The starting design was a 63-residue minibinder with two helices, set against a bacterial trigger factor C-terminal domain-containing protein.

Target sequence: MLQQVTVKTDDRKTLKPLLKSAIENEMKMVRLGLEHTRARLEDFEKKYQLSSEEFEHRLQSSESAETVDFSEWRMEIGMLKLLERQYKALEDAELD

Starting design: SNAMAARSRLLSLLFNAFRRAVRARERAREDGDDEGEERAKEAAREALEAFDILQDIIEEELQ

The two are predicted to dock like this:
């Protein structure tokens, strides 16, 4: 469902290009974070011969104490999910 | 403003704090510093817990 955010200003002609530039700059930063996080996840997946999706599934059914690697892997997955949502929101934003 | 971007950056800071605490724990273990190792373990636990709490808050807000 498409949602709207309103920004009040007395100078739309000046503000709109600045907002567009800010969105583009933030997309660049988020993309760099995505690249880093995805690379780390690939390293974990190779190391343990397990997809991150399957790793998450196993964590839901496990009560074992978490290793440092598994804590980091889980944190990277959390970062990925957030960065992907941020990138999509920025990518989908329309400025009128 | 950009509150979601700020939360993303805070998650990253907490993750980095966890990694630093783990490295400090390893150094203390190598040095035989038992009290330093325990302090570092606690710092790692606290960073991870804070990360998890913030992540849960963010996920709830995005629902």
């Amino acid at each position: 469902m498409l949602q709207q955010v309103t920004v009040k200003t007395d100078d739309r002609k000046t503000l709109k290009p600045l907002l567009k530039s800010a969105i583009e700059n933030e997309m660049k930063m988020v993309r760099l974070g995505l690249e880093h996080t995805r690379a780390r996840l690939e390293d974990f997946e190779k190391k343990y011969q397990l997809s991150s999706e399957e790793f998450e599934h196993r964590l839901q059914s496990s009560e074992s104490a978490e290793t440092v690697d598994f804590s980091e892997w889980r944190m990277e997955i959390g970062m990925l999910k957030l960065l992907e949502r941020q990138y999509k929101a920025l990518e989908d934003a329309e400025l009128d | 403003s950009n509150a979601m971007a700020a939360r993303s950056r805070l998650l990253s800071l907490l993750f980095n704090a966890f990694r630093r605490a783990v490295r400090a724990r390893e150094r203390a273990r190598e040095d035989g510093d038992d009290e330093g190792e325990e302090r570092a373990k606690e710092a790692a636990r606290e960073a991870l817990e804070a990360f998890d709490i913030l992540q849960d808050i963010i996920e709830e807000e995005l629902q």

The structures and outcomes described here were all computed, with none measured experimentally.

The binder lay along a helical stretch of the target. From helix 1, S8, L11, F15, F18 and V22 covered a strip running from the target's L82 through M79 and M75 to V68. From helix 2, L48, F51, I58 and L62 followed it from the target's S71 to R85. The binder's R9 and D52 formed salt bridges with the target's E26 and R74, respectively. Each candidate was built from, and compared with, the best design so far, called the incumbent.

## Candidate 1: F51L and D52N

With F51L and D52N in helix 2, the candidate was predicted to perform far worse than the incumbent. F51 had rested on the target's M75 and M79, beside the D52 bridge to R74. No reliable pose emerged, so the costs of a smaller hydrophobic side chain and a lost charge could not be separated.

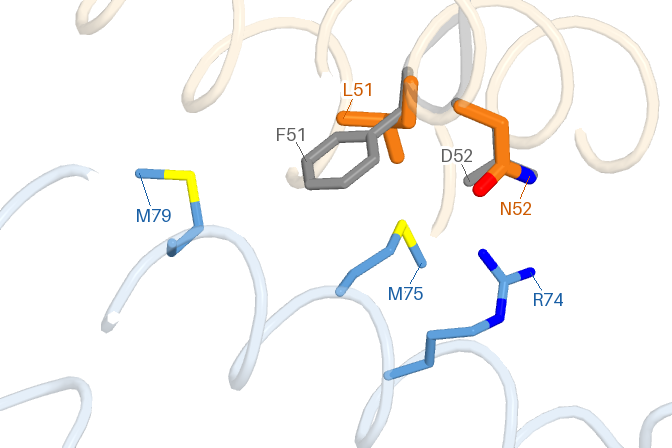
F51L and D52N, laid onto the earlier pose near the target's R74, M75 and M79, with old side chains gray, new ones orange and target residues blue. These views use one predicted model apiece and draw its polar contacts as dashes; the text goes by what most predictions agree on, which may be fewer bonds.

## Candidate 2: R9K and I58R

Once R9K was made in helix 1 and I58R in helix 2, binding was expected to be much poorer. The binder could not be placed with confidence. Lysine kept the charge that had paired with the target's E26, whereas arginine brought charge to a hydrophobic contact with its L82, making I58R the likelier, though unproven, cause.

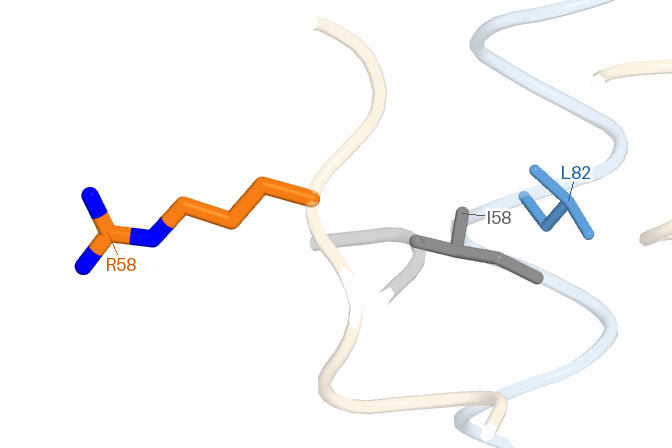
I58R, laid onto the earlier pose beside the target's L82.

## Candidate 3: R9I and F15Y

R9I and F15Y, both in helix 1, gave a predicted loss of affinity. Isoleucine could not replace the salt bridge to the target's E26, and tyrosine added a hydroxyl to a ring that had lain against its E72, M75 and E76. The pose was too uncertain to show which mattered.

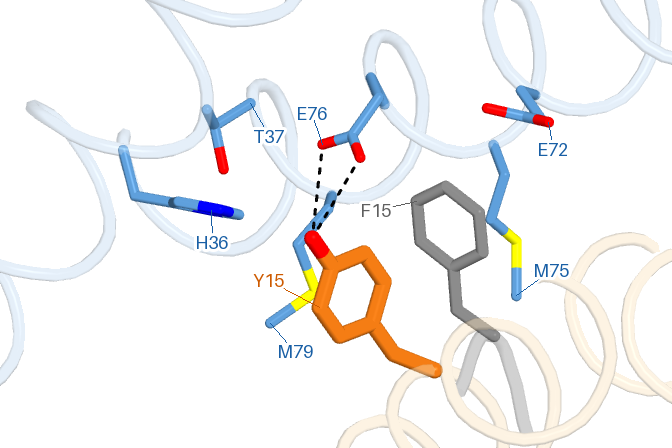
F15Y among the target's H36, T37, E72, M75, E76 and M79.

## Candidate 4: F15L

F15L, in the middle of helix 1, helped predicted binding. Leucine kept the contacts with the target's M75 and E76 but gave up E72, which gained a salt bridge to the binder's R19. The smaller side chain may have left room for that pair while preserving hydrophobic cover. This candidate became the incumbent.

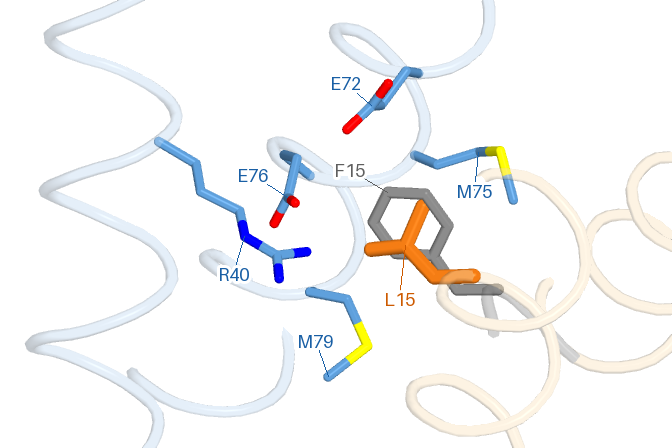
F15L with the target's R40, E72, M75, E76 and M79.

## Candidate 5: S8Y and F51M

The variant carrying S8Y in helix 1 and F51M in helix 2 performed far worse than the incumbent in the prediction. A bulky ring replaced the serine beside the target's L82, and a flexible chain replaced the ring on its M75 and M79. Without a trustworthy pose, neither could be singled out.

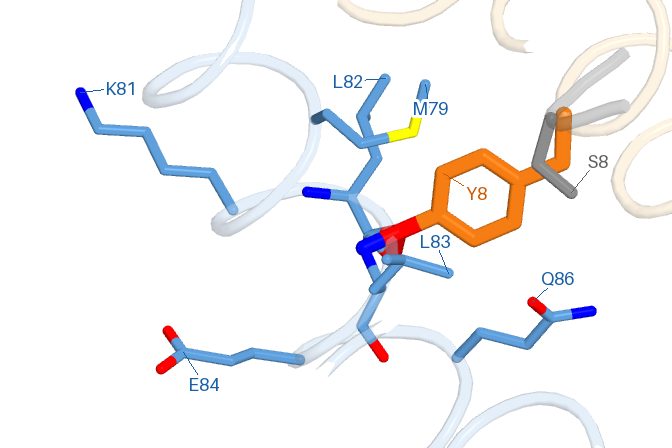
S8Y near the target's M79, K81, L82, L83, E84 and Q86.

## Candidate 6: L48F

With L48F in helix 2, binding was expected to be poorer. Phenylalanine kept leucine's contacts with the target's S71 and M75 and also reached R74. However, the binder's D52 lost its bridge to that arginine, and its R19 stopped packing against the target's E72. The ring seemed to disturb more useful interactions than it added.

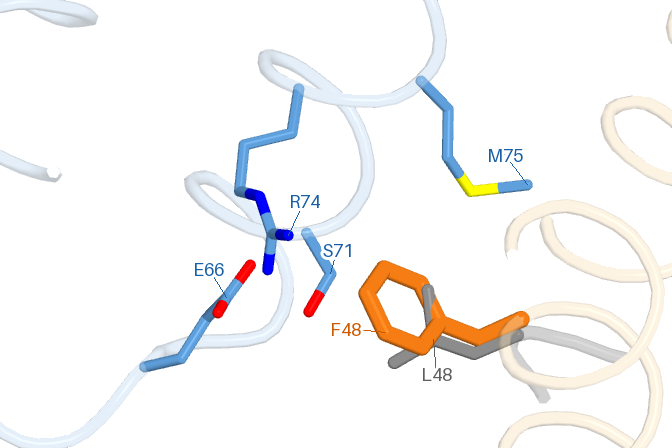
L48F beside the target's E66, S71, R74 and M75.

## Candidate 7: L14I and L48N

Pairing L14I in helix 1 with L48N in helix 2 lowered predicted affinity. L14 had only grazed the target's M75, and isoleucine made no lasting contact. N48 traded packing on the target's S71 and M75 for a hydrogen bond to R74. The binder's L15 and F51 also lost the target's E76 and M79, respectively, suggesting that the polar gain could not repay the lost packing.

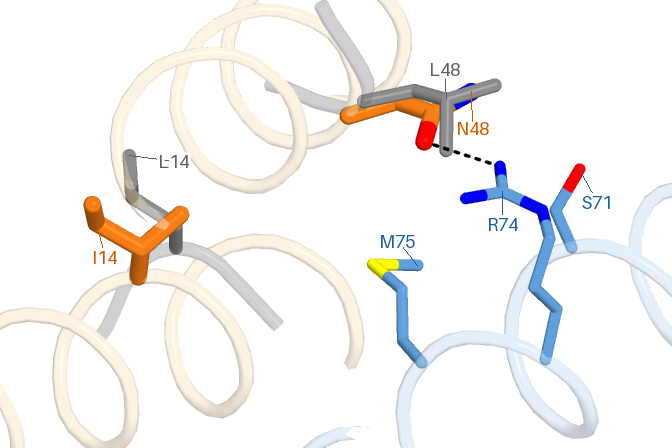
L48N and L14I with the target's S71, R74 and M75.

## Candidate 8: L48V and Q55Y

L48V and Q55Y, both in helix 2, improved predicted binding. Valine held on to the target's M75 while releasing S71. Where glutamine had scarcely reached the target's G78, tyrosine packed against both G78 and L82, plausibly because glycine leaves space for a ring. The binder's M4 lost a backbone hydrogen bond to the target's Q86, and its S8 left L82. Both mutations were carried forward, their separate effects unknown.

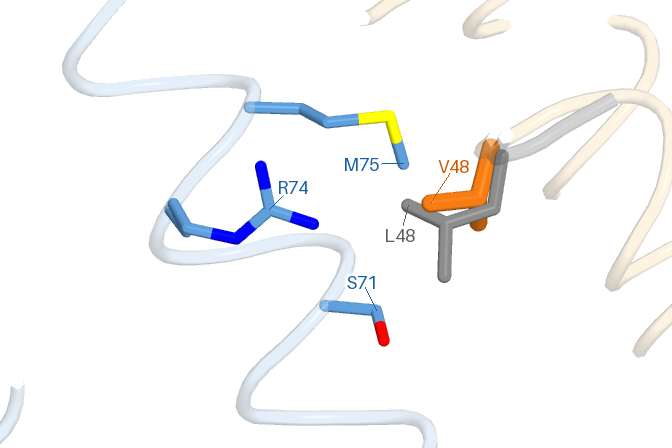
L48V near the target's S71, R74 and M75.

## Candidate 9: F51L and D52L

With F51L and D52L in helix 2, the candidate was predicted to fall far below the incumbent. As in candidate 1, both the ring on the target's M75 and M79 and the charge facing its R74 were removed, and no dependable pose remained. A hydrophobic replacement at 52 rescued the pair no more than a polar one had.

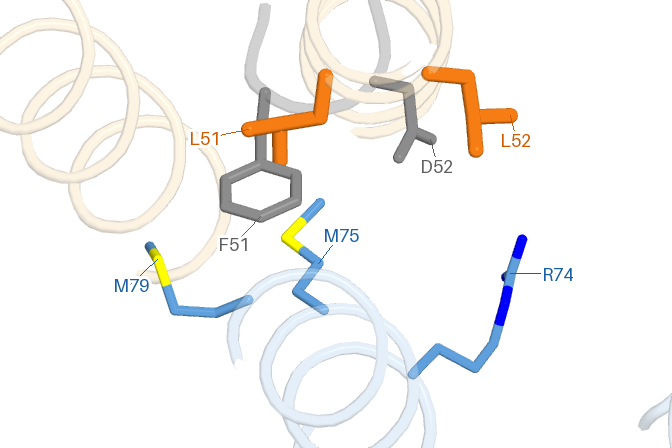
F51L and D52L, laid onto the earlier pose near the target's R74, M75 and M79.

## Candidate 10: S12G and F18W

After S12G and F18W in helix 1, binding was expected to weaken. Position 12 only brushed the target's M79 before and after. Tryptophan kept the contacts with the target's V68, E72 and M75 but lost S71. The larger ring may have fitted less well, although glycine could also have loosened the helix.

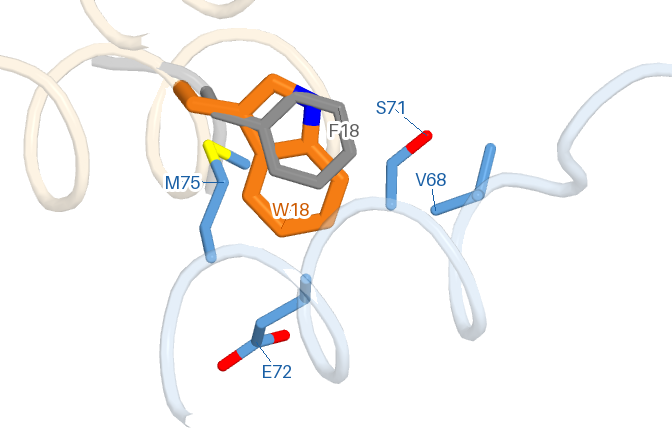
F18W against the target's V68, S71, E72 and M75.

## Candidate 11: A5P and F51W

A5P near the start of helix 1 and F51W in helix 2 produced a predicted gain in affinity. Proline, like alanine, hardly met the target's E26. Tryptophan retained the target's M75 and M79 and extended to G78. That broader aromatic cover was the more evident explanation, though it was not tested alone. The incumbent took on both mutations.

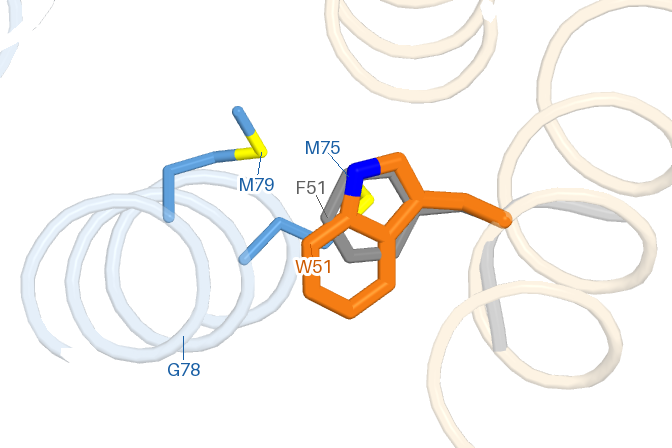
F51W over the target's M75, G78 and M79.

## Candidate 12: F18Y and D52Y

F18Y in helix 1 and D52Y in helix 2 hurt predicted binding. Y18 kept all of phenylalanine's packing and added a hydrogen bond to the backbone of the target's V68. Y52 lay against the target's M75 but forfeited the bridge to R74, which may have been worth more than the new contacts.

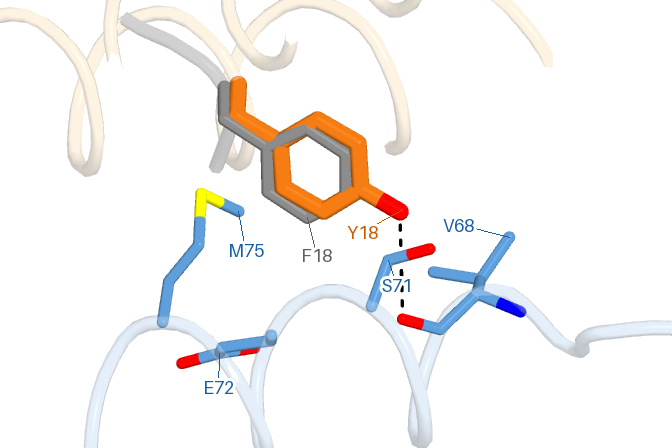
F18Y with the target's V68, S71, E72 and M75.

## Candidate 13: S1A and R19I

With S1A at the N-terminus and R19I in helix 1, predicted performance was on par with the incumbent, which stayed. Position 1 remained clear of the target. I19 still packed on the target's E72 but lacked arginine's bridges to E72 and E76 and its hydrogen bond to H36. The binder's S8 also lost a hydrogen bond to the target's Q86. Removing a positive charge near the target's R40 may have offset these losses.

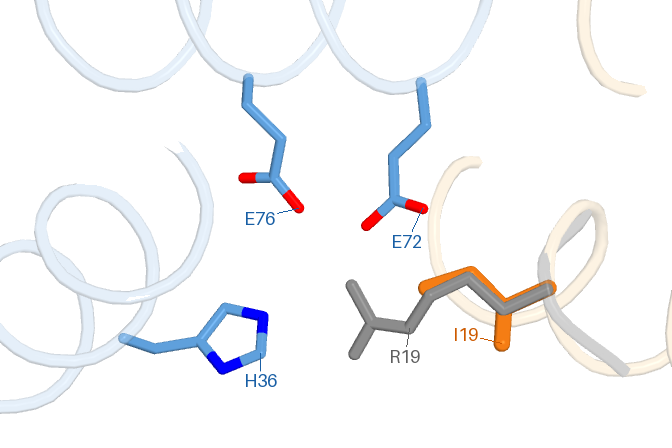
R19I near the target's H36, E72 and E76.

## Candidate 14: S8I and L13R

With S8I and L13R in helix 1, binding was expected to be better. Isoleucine exchanged serine's hydrogen bond to the target's Q86 for packing on L82 and Q86, and the binder's Y55 regained a contact with L82 that had lapsed. Position 13 had no lasting target contact either way, so fuller hydrophobic cover of L82 seemed the likelier reason. Both mutations were kept.

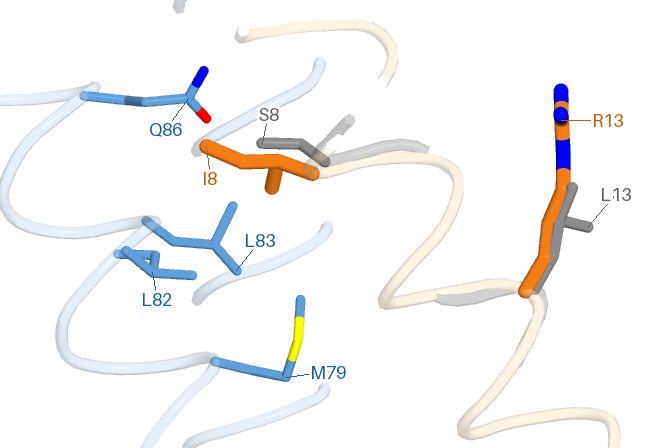
S8I and L13R, with the target's M79, L82, L83 and Q86.

## Candidate 15: I8H and D52E

I8H in helix 1 and D52E in helix 2 brought a predicted loss of affinity. Histidine hydrogen-bonded to the target's Q86 and packed on L83, but left L82. Glutamate preserved the bridge to the target's R74. This pointed toward the lost hydrophobic contact, without ruling out a cost from the longer acidic side chain.

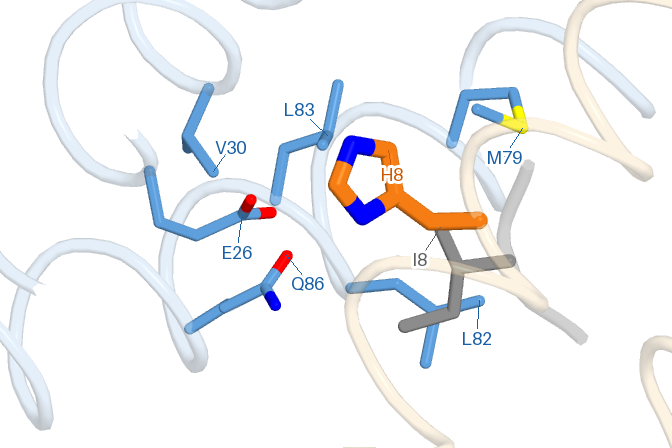
I8H among the target's E26, V30, M79, L82, L83 and Q86.

## Candidate 16: S1H and A3N

S1H and A3N, in the N-terminal loop, were neutral for predicted binding. Neither position held a contact with the target before or after, consistent with a tail outside the interface. The incumbent was retained.

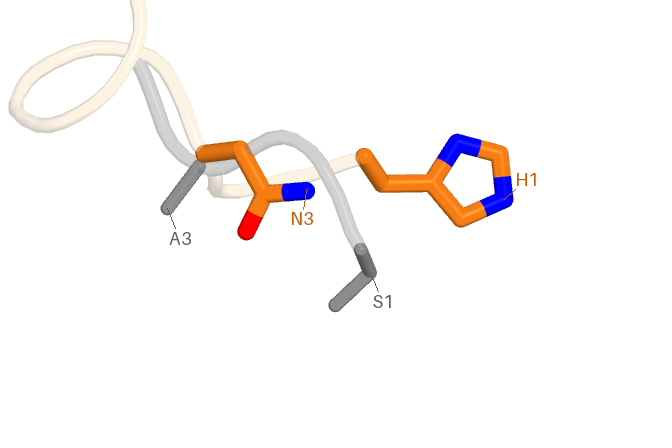
S1H and A3N, with the old binder laid onto the new pose and no target residue near enough to draw.

## Candidate 17: S12G and N16D

The variant with S12G and N16D in helix 1 was predicted to match the incumbent and was not adopted. Position 12 still only skimmed the target's M79, and position 16 stayed out of contact. The binder's F18 and R19 lost packing on the target's S71 and E72, respectively, at no evident cost. Tolerance of glycine here made F18W the stronger suspect in candidate 10, though the lost S71 contact alone seemed an insufficient explanation.

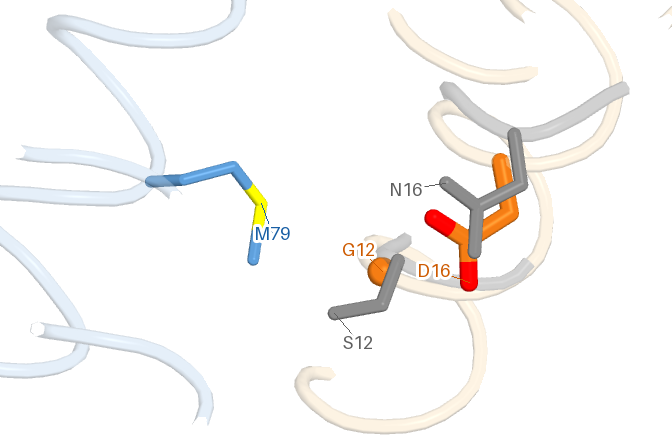
S12G and N16D, with the target's M79.

## Candidate 18: D52N and Y55Q

With D52N and Y55Q in helix 2, binding was expected to be poorer. Asparagine reduced the salt bridge with the target's R74 to a hydrogen bond. Glutamine barely reached the target's L82, where tyrosine had covered both G78 and L82, and the binder's R19 stopped packing on the target's E72. Lost charge and lost aromatic surface could each have contributed.

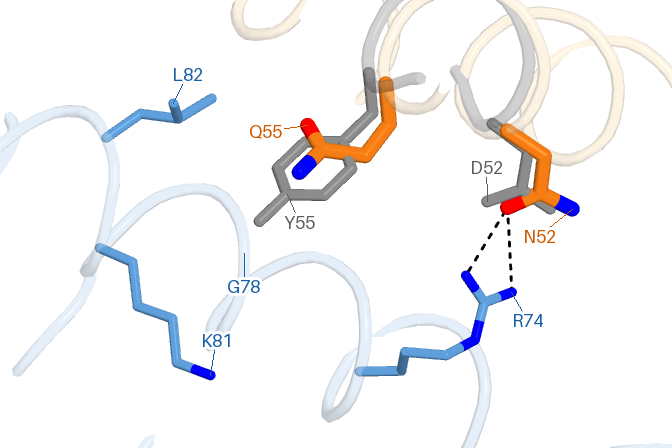
Y55Q and D52N near the target's R74, G78, K81 and L82.

## Candidate 19: R25M and D34P

R25M in helix 1 and D34P in helix 2 left predicted affinity about level, and the incumbent stood. Methionine, like arginine, only grazed the target's V68, while position 34 made no sustained contact. Both appeared too peripheral to matter much.

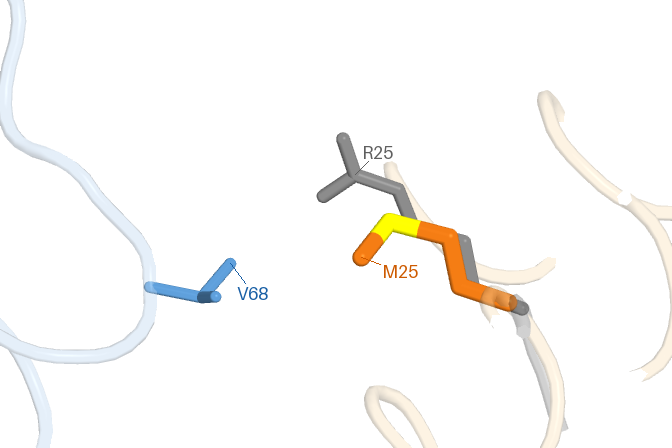
R25M beside the target's V68.

## The final design

Candidate 14 was the best overall, carrying A5P, S8I, L13R, F15L, L48V, F51W and Q55Y. It was predicted to bind far better than the starting design, with a confidently modelled interface.

Final sequence: SNAMPARIRLLSRLLNAFRRAVRARERAREDGDDEGEERAKEAAREAVEAWDILYDIIEEELQ

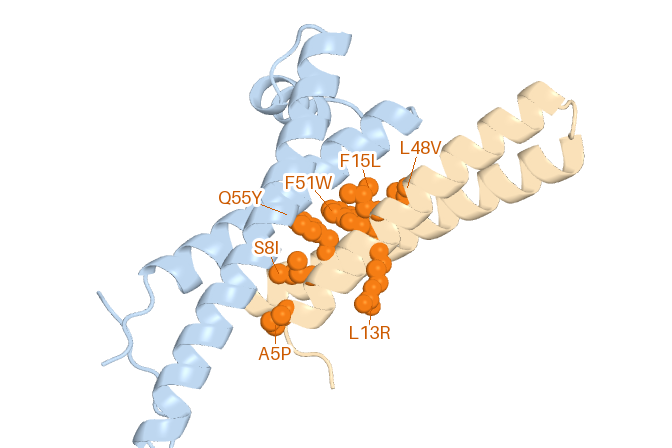
The final complex, with the target pale blue, the binder pale orange and side chains that differ from the start as orange spheres.

## What the target wanted

The predictions favored hydrophobic cover, sized to each site, along the target's V68, M75, G78, M79 and L82. On binder helix 1, that meant isoleucine at 8, leucine at 15 and phenylalanine at 18, supported by the unchanged L11 and V22. On helix 2, it meant a compact aliphatic residue at 48, aromatics at 51 and 55, and the original I58 and L62, the last also making a backbone hydrogen bond to the target's R85. Among the adopted mutations, only F15L was tested alone.

Aspartate at binder position 52, facing the target's R74, was the favored polar anchor. Every candidate that replaced it had poorer predicted binding, although each carried a second mutation. The binder's R19 bridged to the target's E72 but proved replaceable, and binder positions 1, 3, 12, 16, 25 and 34 tolerated the changes tried.

The predictions argued against phenylalanine at 48 and, less directly, against a polar residue there, larger rings at 18, nonaromatic residues at 51, tyrosine or histidine at 8, and charge at 58. They gave little reason to trade hydrophobic packing or the bridge to the target's R74 for a new hydrogen bond.